# A nanobody at the helix and strand surface of ParE

An arginine projects from a helix of ParE, a plasmid stabilization system protein from Flavobacterium, and in the starting design all three binding loops (CDRs) of a 126-residue nanobody converged on it. The structures and outcomes described here were computed, not measured, and real binding may differ.

Target sequence: MRKLVLTTLARENLKDVFEFIEAEFGVNSRVKFANKVSKSLNLIVKNPELFPKSELNIRIHKCVITKQSTLYYTYTIKEIKVLSVFDTRQNPSKIKKFI

Starting nanobody: QVQLVESGGGLVQAGGSLRLSCAVSGRTSDDDGYGWFRQAPGKEREFVATISDFPGIILYADSVKGRFTISRDTAKNMVFLQMNSLKIEDTALYYCAVARVEFELSFNSAADFDYWGQGTQVTVSS

Folding the sequences together gives this model.
Amino acid sequence: MRKLVLTTLARENLKDVFEFIEAEFGVNSRVKFANKVSKSLNLIVKNPELFPKSELNIRIHKCVITKQSTLYYTYTIKEIKVLSVFDTRQNPSKIKKFI
Amino acid sequence: QVQLVESGGGLVQAGGSLRLSCAVSGRTSDDDGYGWFRQAPGKEREFVATISDFPGIILYADSVKGRFTISRDTAKNMVFLQMNSLKIEDTALYYCAVARVEFELSFNSAADFDYWGQGTQVTVSS
């Protein structure tokens, strides 16, 4: 099994999205979102080629978590690195800065 | 320090169910992950299931996927392992453990864990 690692940016992105969802839609919505993130990460661990490559960089894969949220990752033989998480309900300029 | 106390082990017939509980005391944070490991006689301690408080990722060993469910109650500071469809090969001493998992989310090795409980015995009979 490959190691599953968050970058500092990806961890910050997830915290920001969780805080936003909880503040706007309540704790039940944040829990549902966390479950979708967990499912998506488990799928990536099982098969990192499952999700399509990003148009921005052919080494980066793009996993749509929800209609509003996308997770970007790369992988090697030994690890999967989550690079960033983007949510359209937040400031869209944040994601372009770090991909 | 963190202290861990497991309970809920016992003798059960194959095909039966048990629920293990782990009471966690001491300082914890969002950066903590929790796990269940097991050790059969003459074998190394093996990964069963892990859960992180953030972002809530859950991992299972292939041997238990679909039969076992890990869960977390942060309000009561408890970790649970629901074990269904038990098999004779599930017989082992089951340990609860906690680790700091700030950036690594695939914490499925015993070496990743800092604090351990004493274990609770699960024995599955035919």

Numbering runs sequentially along each chain, not by an antibody scheme. The arginine, target Arg11, met nanobody Asp31 of CDR1, Phe54 of CDR2 and Glu102 of CDR3. CDR2 also lay across the target's helices, while CDR3 approached its N-terminal strand. Each candidate carried one or two swaps in the parent sequence, the best nanobody up to that point.

## CDR2 against the helices

The first candidate changed isoleucine 57 to glutamine and asparagine 108 to leucine. Ile57 had rested on target Leu41, while Asn108, in CDR3, had only grazed target Met1. The predicted verdict on the pair was greatly reduced binding. No reliable bound arrangement emerged. A polar amide would plausibly suit the target's leucine poorly, although either swap could have contributed.

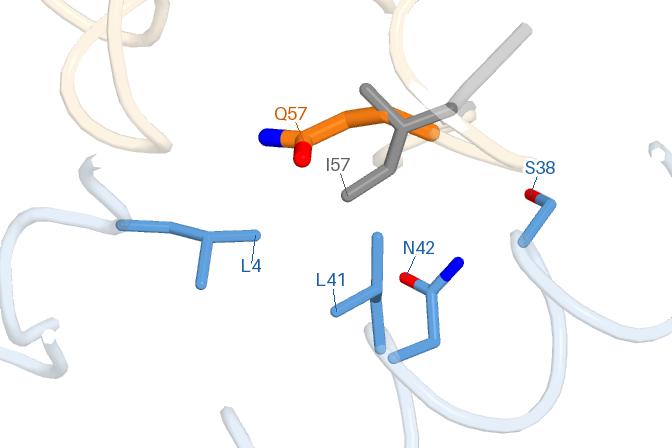
Isoleucine 57 to glutamine, overlaid on the parent's pose, with the old side chain gray, the new one orange and target Leu4, Ser38, Leu41 and Asn42 blue. Each close-up shows one of several predicted models, with close polar atoms joined by dashes; the text counts only contacts that most of the models share.

Proline 55 to isoleucine came with isoleucine 58 to leucine. Pro55 had touched target Leu14 and Phe18, and the backbone of Ile58 had hydrogen-bonded to target Ser38 and Asn42. In modelled binding, the variant was essentially unchanged, and it was set aside. Ile55 kept only the Phe18 contact. Leu58 preserved the hydrogen bonds, as might be expected of bonds made through the main chain.

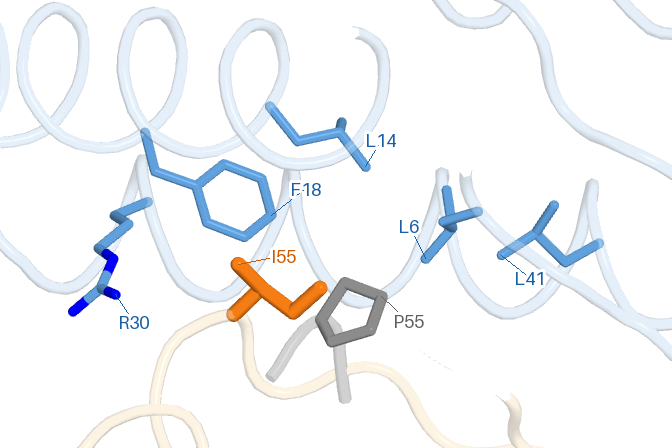
Proline 55 to isoleucine, with target Leu6, Leu14, Phe18, Arg30 and Leu41.

Isoleucine 57 to threonine altered only the residue lying against target Leu41. This mutant was expected to bind far less avidly than the parent sequence, and it could not be placed on the target with confidence. Threonine is branched like isoleucine but smaller and more polar, so this result, like the one with glutamine, suggested that the position needed a substantial nonpolar side chain.

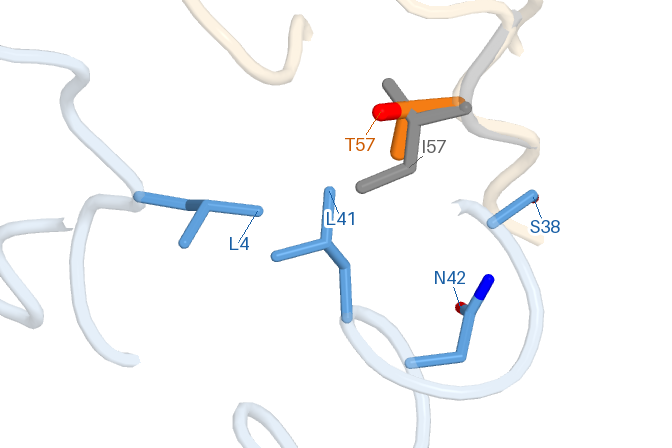
Isoleucine 57 to threonine, overlaid on the parent's pose, with target Leu4, Ser38, Leu41 and Asn42.

## CDR3 and the N-terminal strand

Glutamate 102 to glutamine removed the charge from a residue whose backbone bonded to target Arg11. Under this swap, predicted binding was about the same, and the parent sequence stood. The bond survived, suggesting that the charge mattered little. Elsewhere, nanobody Leu105 moved from target Leu6 to Arg11, and nanobody Leu59 and Asn108 reached target Leu41 and Leu4, respectively.

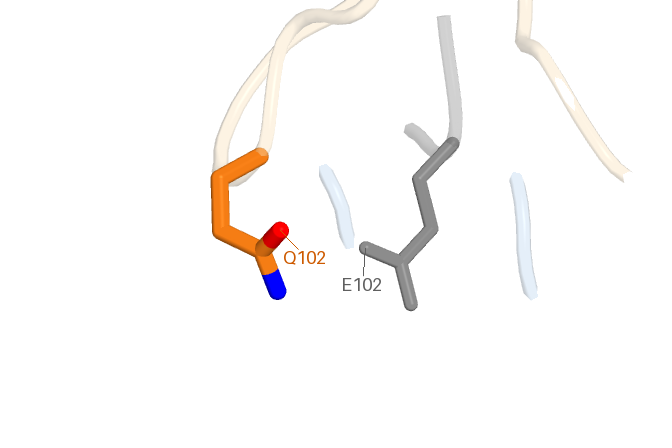
Glutamate 102 to glutamine, with the parent overlaid on the new pose and no target residue near enough to draw.

The next candidate paired glycine 56 to phenylalanine, in CDR2, with phenylalanine 103 to leucine. Gly56 had brushed target Ser38, and Phe103 had skimmed target Leu6, Thr7, Thr8 and Arg11. The computed verdict was roughly unchanged binding, and neither swap was kept. Phe56 settled against target Ala34, and the Leu103 backbone bonded to target Thr8. These added contacts apparently brought no net benefit.

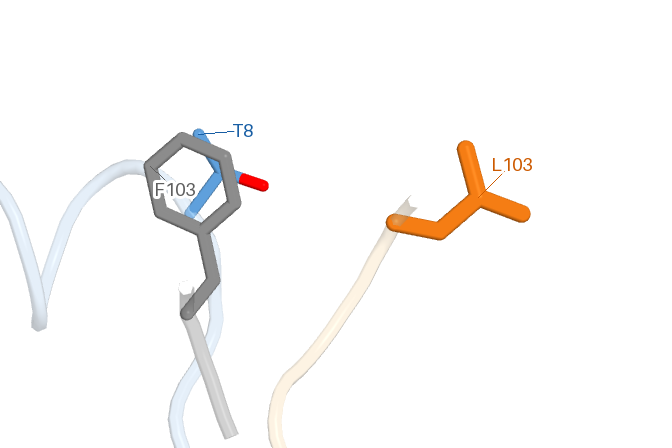
Phenylalanine 103 to leucine beside target Thr8, with the parent overlaid on the new pose.

Serine 106 to aspartate placed an acid where the serine had lightly touched target Lys3 and Leu4. Binding-wise, the variant was predicted to be severely impaired, and its position on the target was uncertain. A nearby lysine does not guarantee a salt bridge, and the larger, strongly hydrated carboxylate may have fitted badly beside the strand.

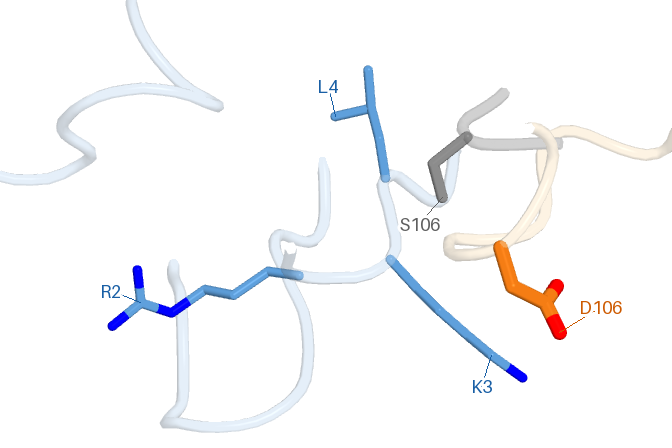
Serine 106 to aspartate, overlaid on the parent's pose, with target Arg2, Lys3 and Leu4.

Leucine 105 to arginine replaced a side chain that had leaned on target Leu6. The mutant was expected to bind more avidly, and it became the parent sequence. Arg105 made only glancing contact with target Leu4, Val5 and Leu6, while its neighbor Glu104 came to rest on target Thr7. The loop may have seated itself better, but the arginine's own contacts did not explain the gain.

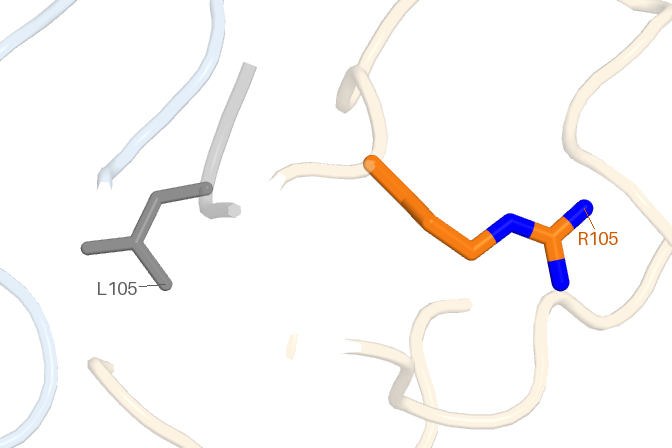
Leucine 105 to arginine, with the earlier nanobody overlaid on the new pose and no target residue near enough to draw.

Valine 101 to glutamate was combined with phenylalanine 107 to alanine. Val101 had lain against target Arg11. Phe107 had covered target Leu4 and Leu6 and shared a backbone-to-backbone hydrogen bond with Leu4. Under these swaps, modelled binding was worse. Glu101 found no lasting partner despite the nearby arginine, and Ala107 held on to target Leu4 but lost Leu6. Reduced nonpolar contact at either position could have been responsible.

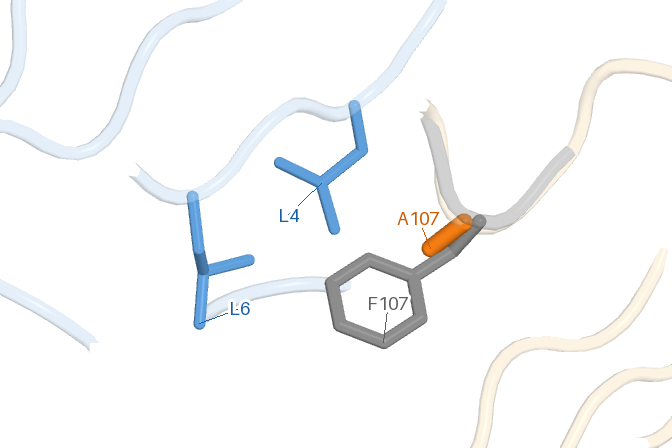
Phenylalanine 107 to alanine, with target Leu4 and Leu6.

Arginine 105 to lysine came with asparagine 108 to aspartate. Arg105 had skirted the strand, whereas Asn108 in this parent touched target Lys3 and bonded to the backbone of target Arg2 and Leu4. The predicted verdict was sharply reduced binding, with no trustworthy complex to inspect. Aspartate lacks asparagine's side-chain hydrogen-bond donor, which offered one explanation, but the lysine's share could not be separated.

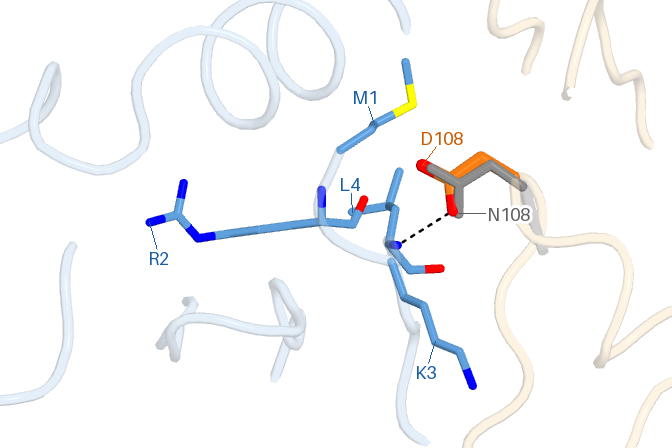
Asparagine 108 to aspartate, with target Met1, Arg2, Lys3 and Leu4.

## CDR1 and the flanks of CDR2

Another candidate changed aspartate 31 to lysine and leucine 59 to tryptophan. Asp31 no longer had a stable target partner in this parent, and Leu59 bridged target Leu4 and Asn42. In computed binding, the variant was heavily impaired. Lys31 remained unengaged, and Trp59 added target Leu41, but nanobody Ile57 shifted from that leucine to target Phe18, and the Ile58 backbone lost its bond to target Asn42. The bulky indole may have pushed the loop out of place.

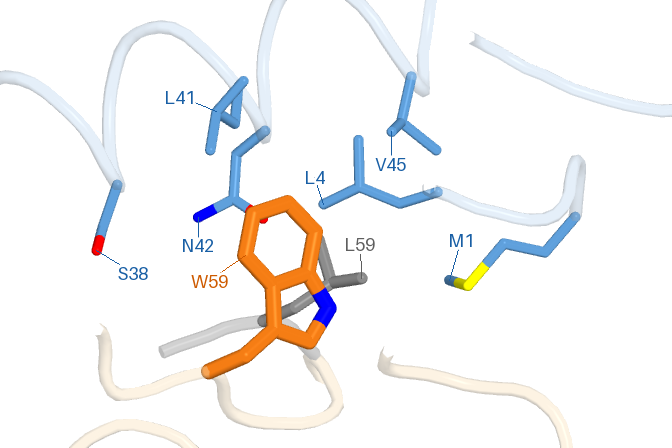
Leucine 59 to tryptophan, with target Met1, Leu4, Ser38, Leu41, Asn42 and Val45.

Phenylalanine 54 to glutamine was joined by leucine 59 to histidine. Phe54 had spanned target Leu14, Lys15 and Phe18, and Leu59 had met target Leu4 and Asn42. The mutant was expected to bind much less avidly than the parent sequence, and no dependable binding geometry was found. Both swaps made nonpolar contact residues more polar, a plausible cost at either site.

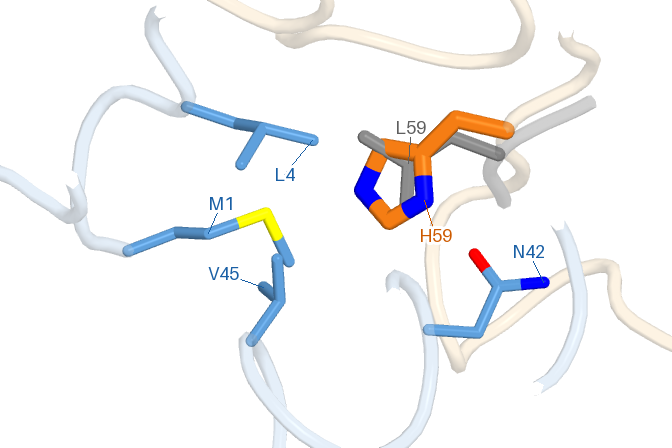
Leucine 59 to histidine, with target Met1, Leu4, Asn42 and Val45.

Aspartate 31 to lysine then appeared with phenylalanine 54 to leucine, changing the unengaged acid and the ring against target Leu14, Lys15 and Phe18. Under this pair, predicted binding was better, and both swaps entered the parent sequence. Leu54 kept target Leu14 and Lys15, while nanobody Ile57 moved from target Leu41 to Phe18. Nanobody Asp53 gained a salt bridge to target Arg11, and Pro55 traded target Leu14 for Arg30. The smaller leucine may have let CDR2 resettle, although Lys31, still without a steady contact, could have acted indirectly.

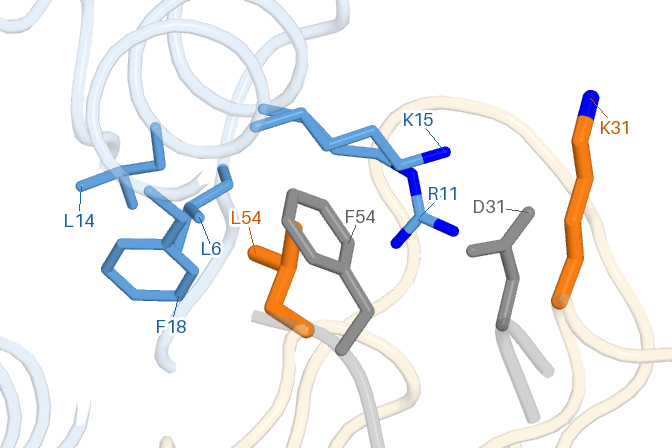
Phenylalanine 54 to leucine and aspartate 31 to lysine, with target Leu6, Arg11, Leu14, Lys15 and Phe18.

## Where the strand meets the first helix

Arginine 105 to serine shortened the residue that grazed target Leu4, Val5 and Leu6. The modelled verdict was reduced binding. The Ser105 backbone bonded to target Arg11, which nanobody Phe107 also reached, while Pro55 lost target Arg30. Again, the local contacts did not account for the preference for arginine.

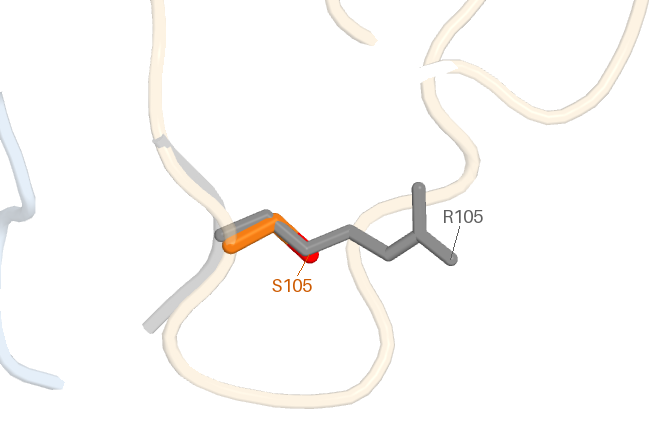
Arginine 105 to serine, with no target residue near enough to draw.

Leucine 54 to methionine put an unbranched chain in place of one touching target Leu14 and Lys15. Binding-wise, the variant was predicted to be impaired. Met54 retained only Lys15, and the links from nanobody Asp53 to target Arg11 and from Pro55 to target Arg30 disappeared. Since both side chains are nonpolar, leucine's shape probably mattered.

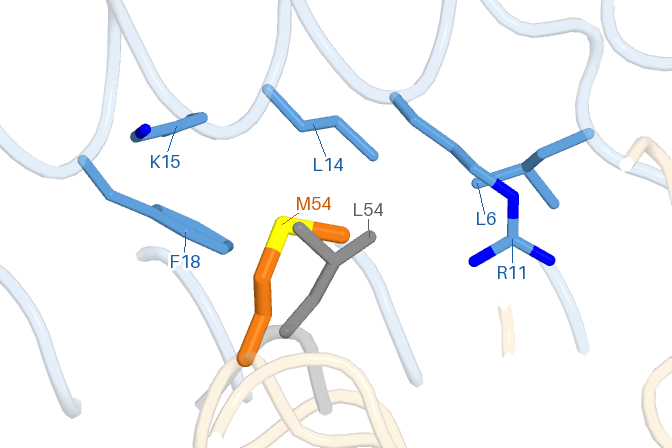
Leucine 54 to methionine, with target Leu6, Arg11, Leu14, Lys15 and Phe18.

Phenylalanine 107 to serine removed the ring lying over target Leu4 and Leu6. The mutant was expected to bind less avidly than the parent sequence. Ser107 kept the main-chain bond to target Leu4 but covered neither leucine. Consistent with the earlier alanine candidate, this implied that the ring contributed something beyond the backbone pairing.

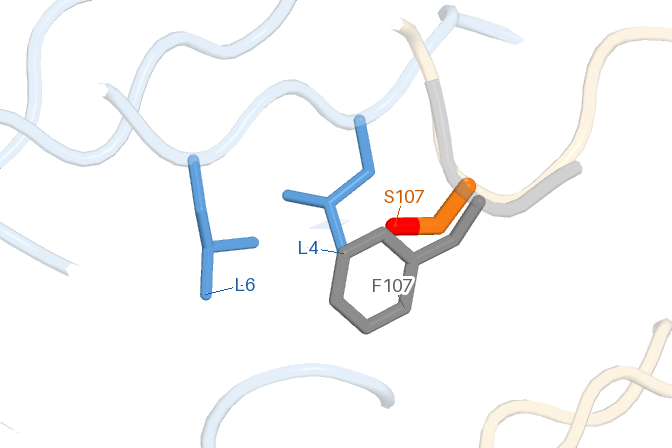
Phenylalanine 107 to serine, with target Leu4 and Leu6.

Glutamate 104 to proline accompanied arginine 105 to methionine. Glu104 had touched target Thr7 and formed a salt bridge with target Lys81, while Arg105 had sat loosely beside the strand. Under these swaps, computed binding was far worse. Pro104 made no persistent contact, though Met105 gained a backbone-to-backbone bond with target Leu6. The lost salt bridge, proline's rigidity or the missing arginine could each have played a part.

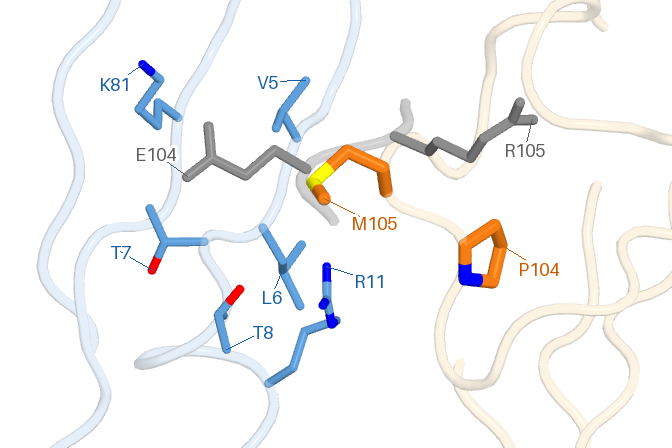
Glutamate 104 to proline and arginine 105 to methionine, with target Val5, Leu6, Thr7, Thr8, Arg11 and Lys81.

## The surface around target Asn42

Isoleucine 58 to threonine changed a residue whose backbone bonded to target Ser38 and Asn42. The predicted verdict was improved binding, and the swap was carried forward. Thr58 made the same bonds, so the contacts left the gain unexplained. Perhaps a small polar side chain suited these polar surroundings better than isoleucine or leucine.

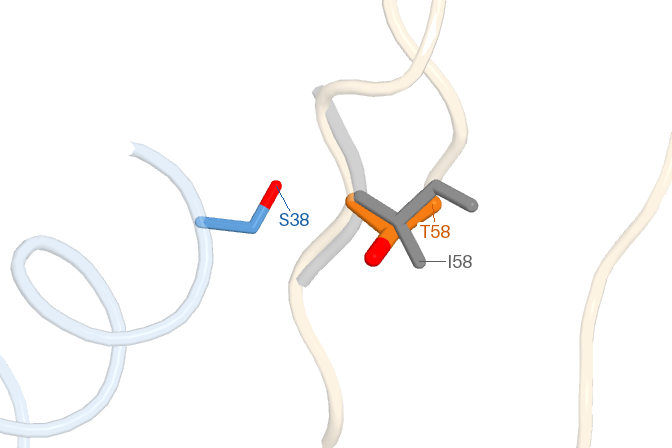
Isoleucine 58 to threonine, with target Ser38.

Leucine 59 to tyrosine enlarged a residue now nestled among target Met1, Leu4, Asn42 and Val45. In modelled binding, the variant was greatly impaired. Tyr59 lost target Met1, and the backbones of nanobody Thr58 and Tyr60 both lost their bonds to target Asn42. As with tryptophan, a large ring seemed to disturb the neighboring hydrogen bonds.

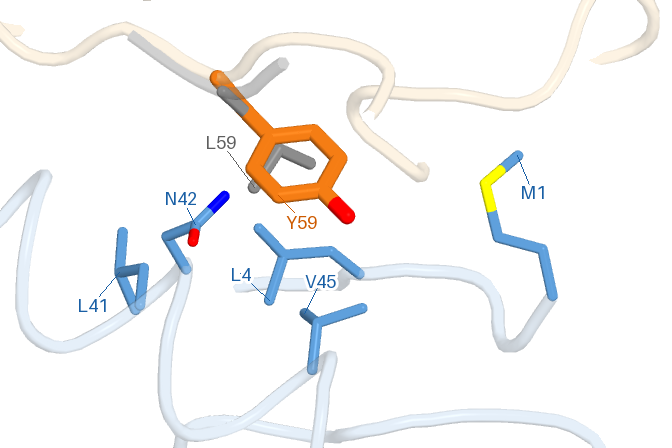
Leucine 59 to tyrosine, with target Met1, Leu4, Leu41, Asn42 and Val45.

## The interface as a whole

The best design combined leucine 105 to arginine, aspartate 31 to lysine, phenylalanine 54 to leucine and isoleucine 58 to threonine. It was predicted to bind far better than the starting nanobody, and its interface was modelled with confidence.

Final nanobody: QVQLVESGGGLVQAGGSLRLSCAVSGRTSDKDGYGWFRQAPGKEREFVATISDLPGITLYADSVKGRFTISRDTAKNMVFLQMNSLKIEDTALYYCAVARVEFERSFNSAADFDYWGQGTQVTVSS

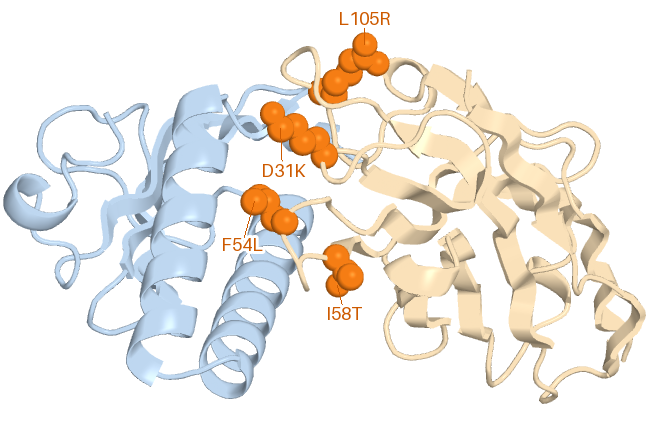
The final complex, with the target pale blue, the nanobody pale orange and the side chains that differ from the start as orange spheres.

Against the helices, the predictions favored branched nonpolar side chains in CDR2: Leu54 on target Leu14 and Lys15, Ile57 on target Phe18 and Val37, and Leu59 among target Met1, Leu4, Asn42 and Val45. Around them, the nanobody backbone bonded to target Ser38 and Asn42, threonine was preferred at position 58, and Asp53 paired with target Arg11.

Along the strand, they favored Phe107 over target Leu4 and Leu6, and arginine at nanobody position 105 despite its sparse contacts. Nanobody Glu104 and Asn108 bonded to the target backbone and seemed worth keeping, though neither was changed alone.

The predictions disfavored polar residues at nanobody position 57, aromatic rings at 59, methionine at 54, aspartate at 106 and small side chains at 107. A well-fitting shape that preserved the backbone hydrogen bonds appeared to count for more than extra bulk or an acid placed near one of the target's basic residues.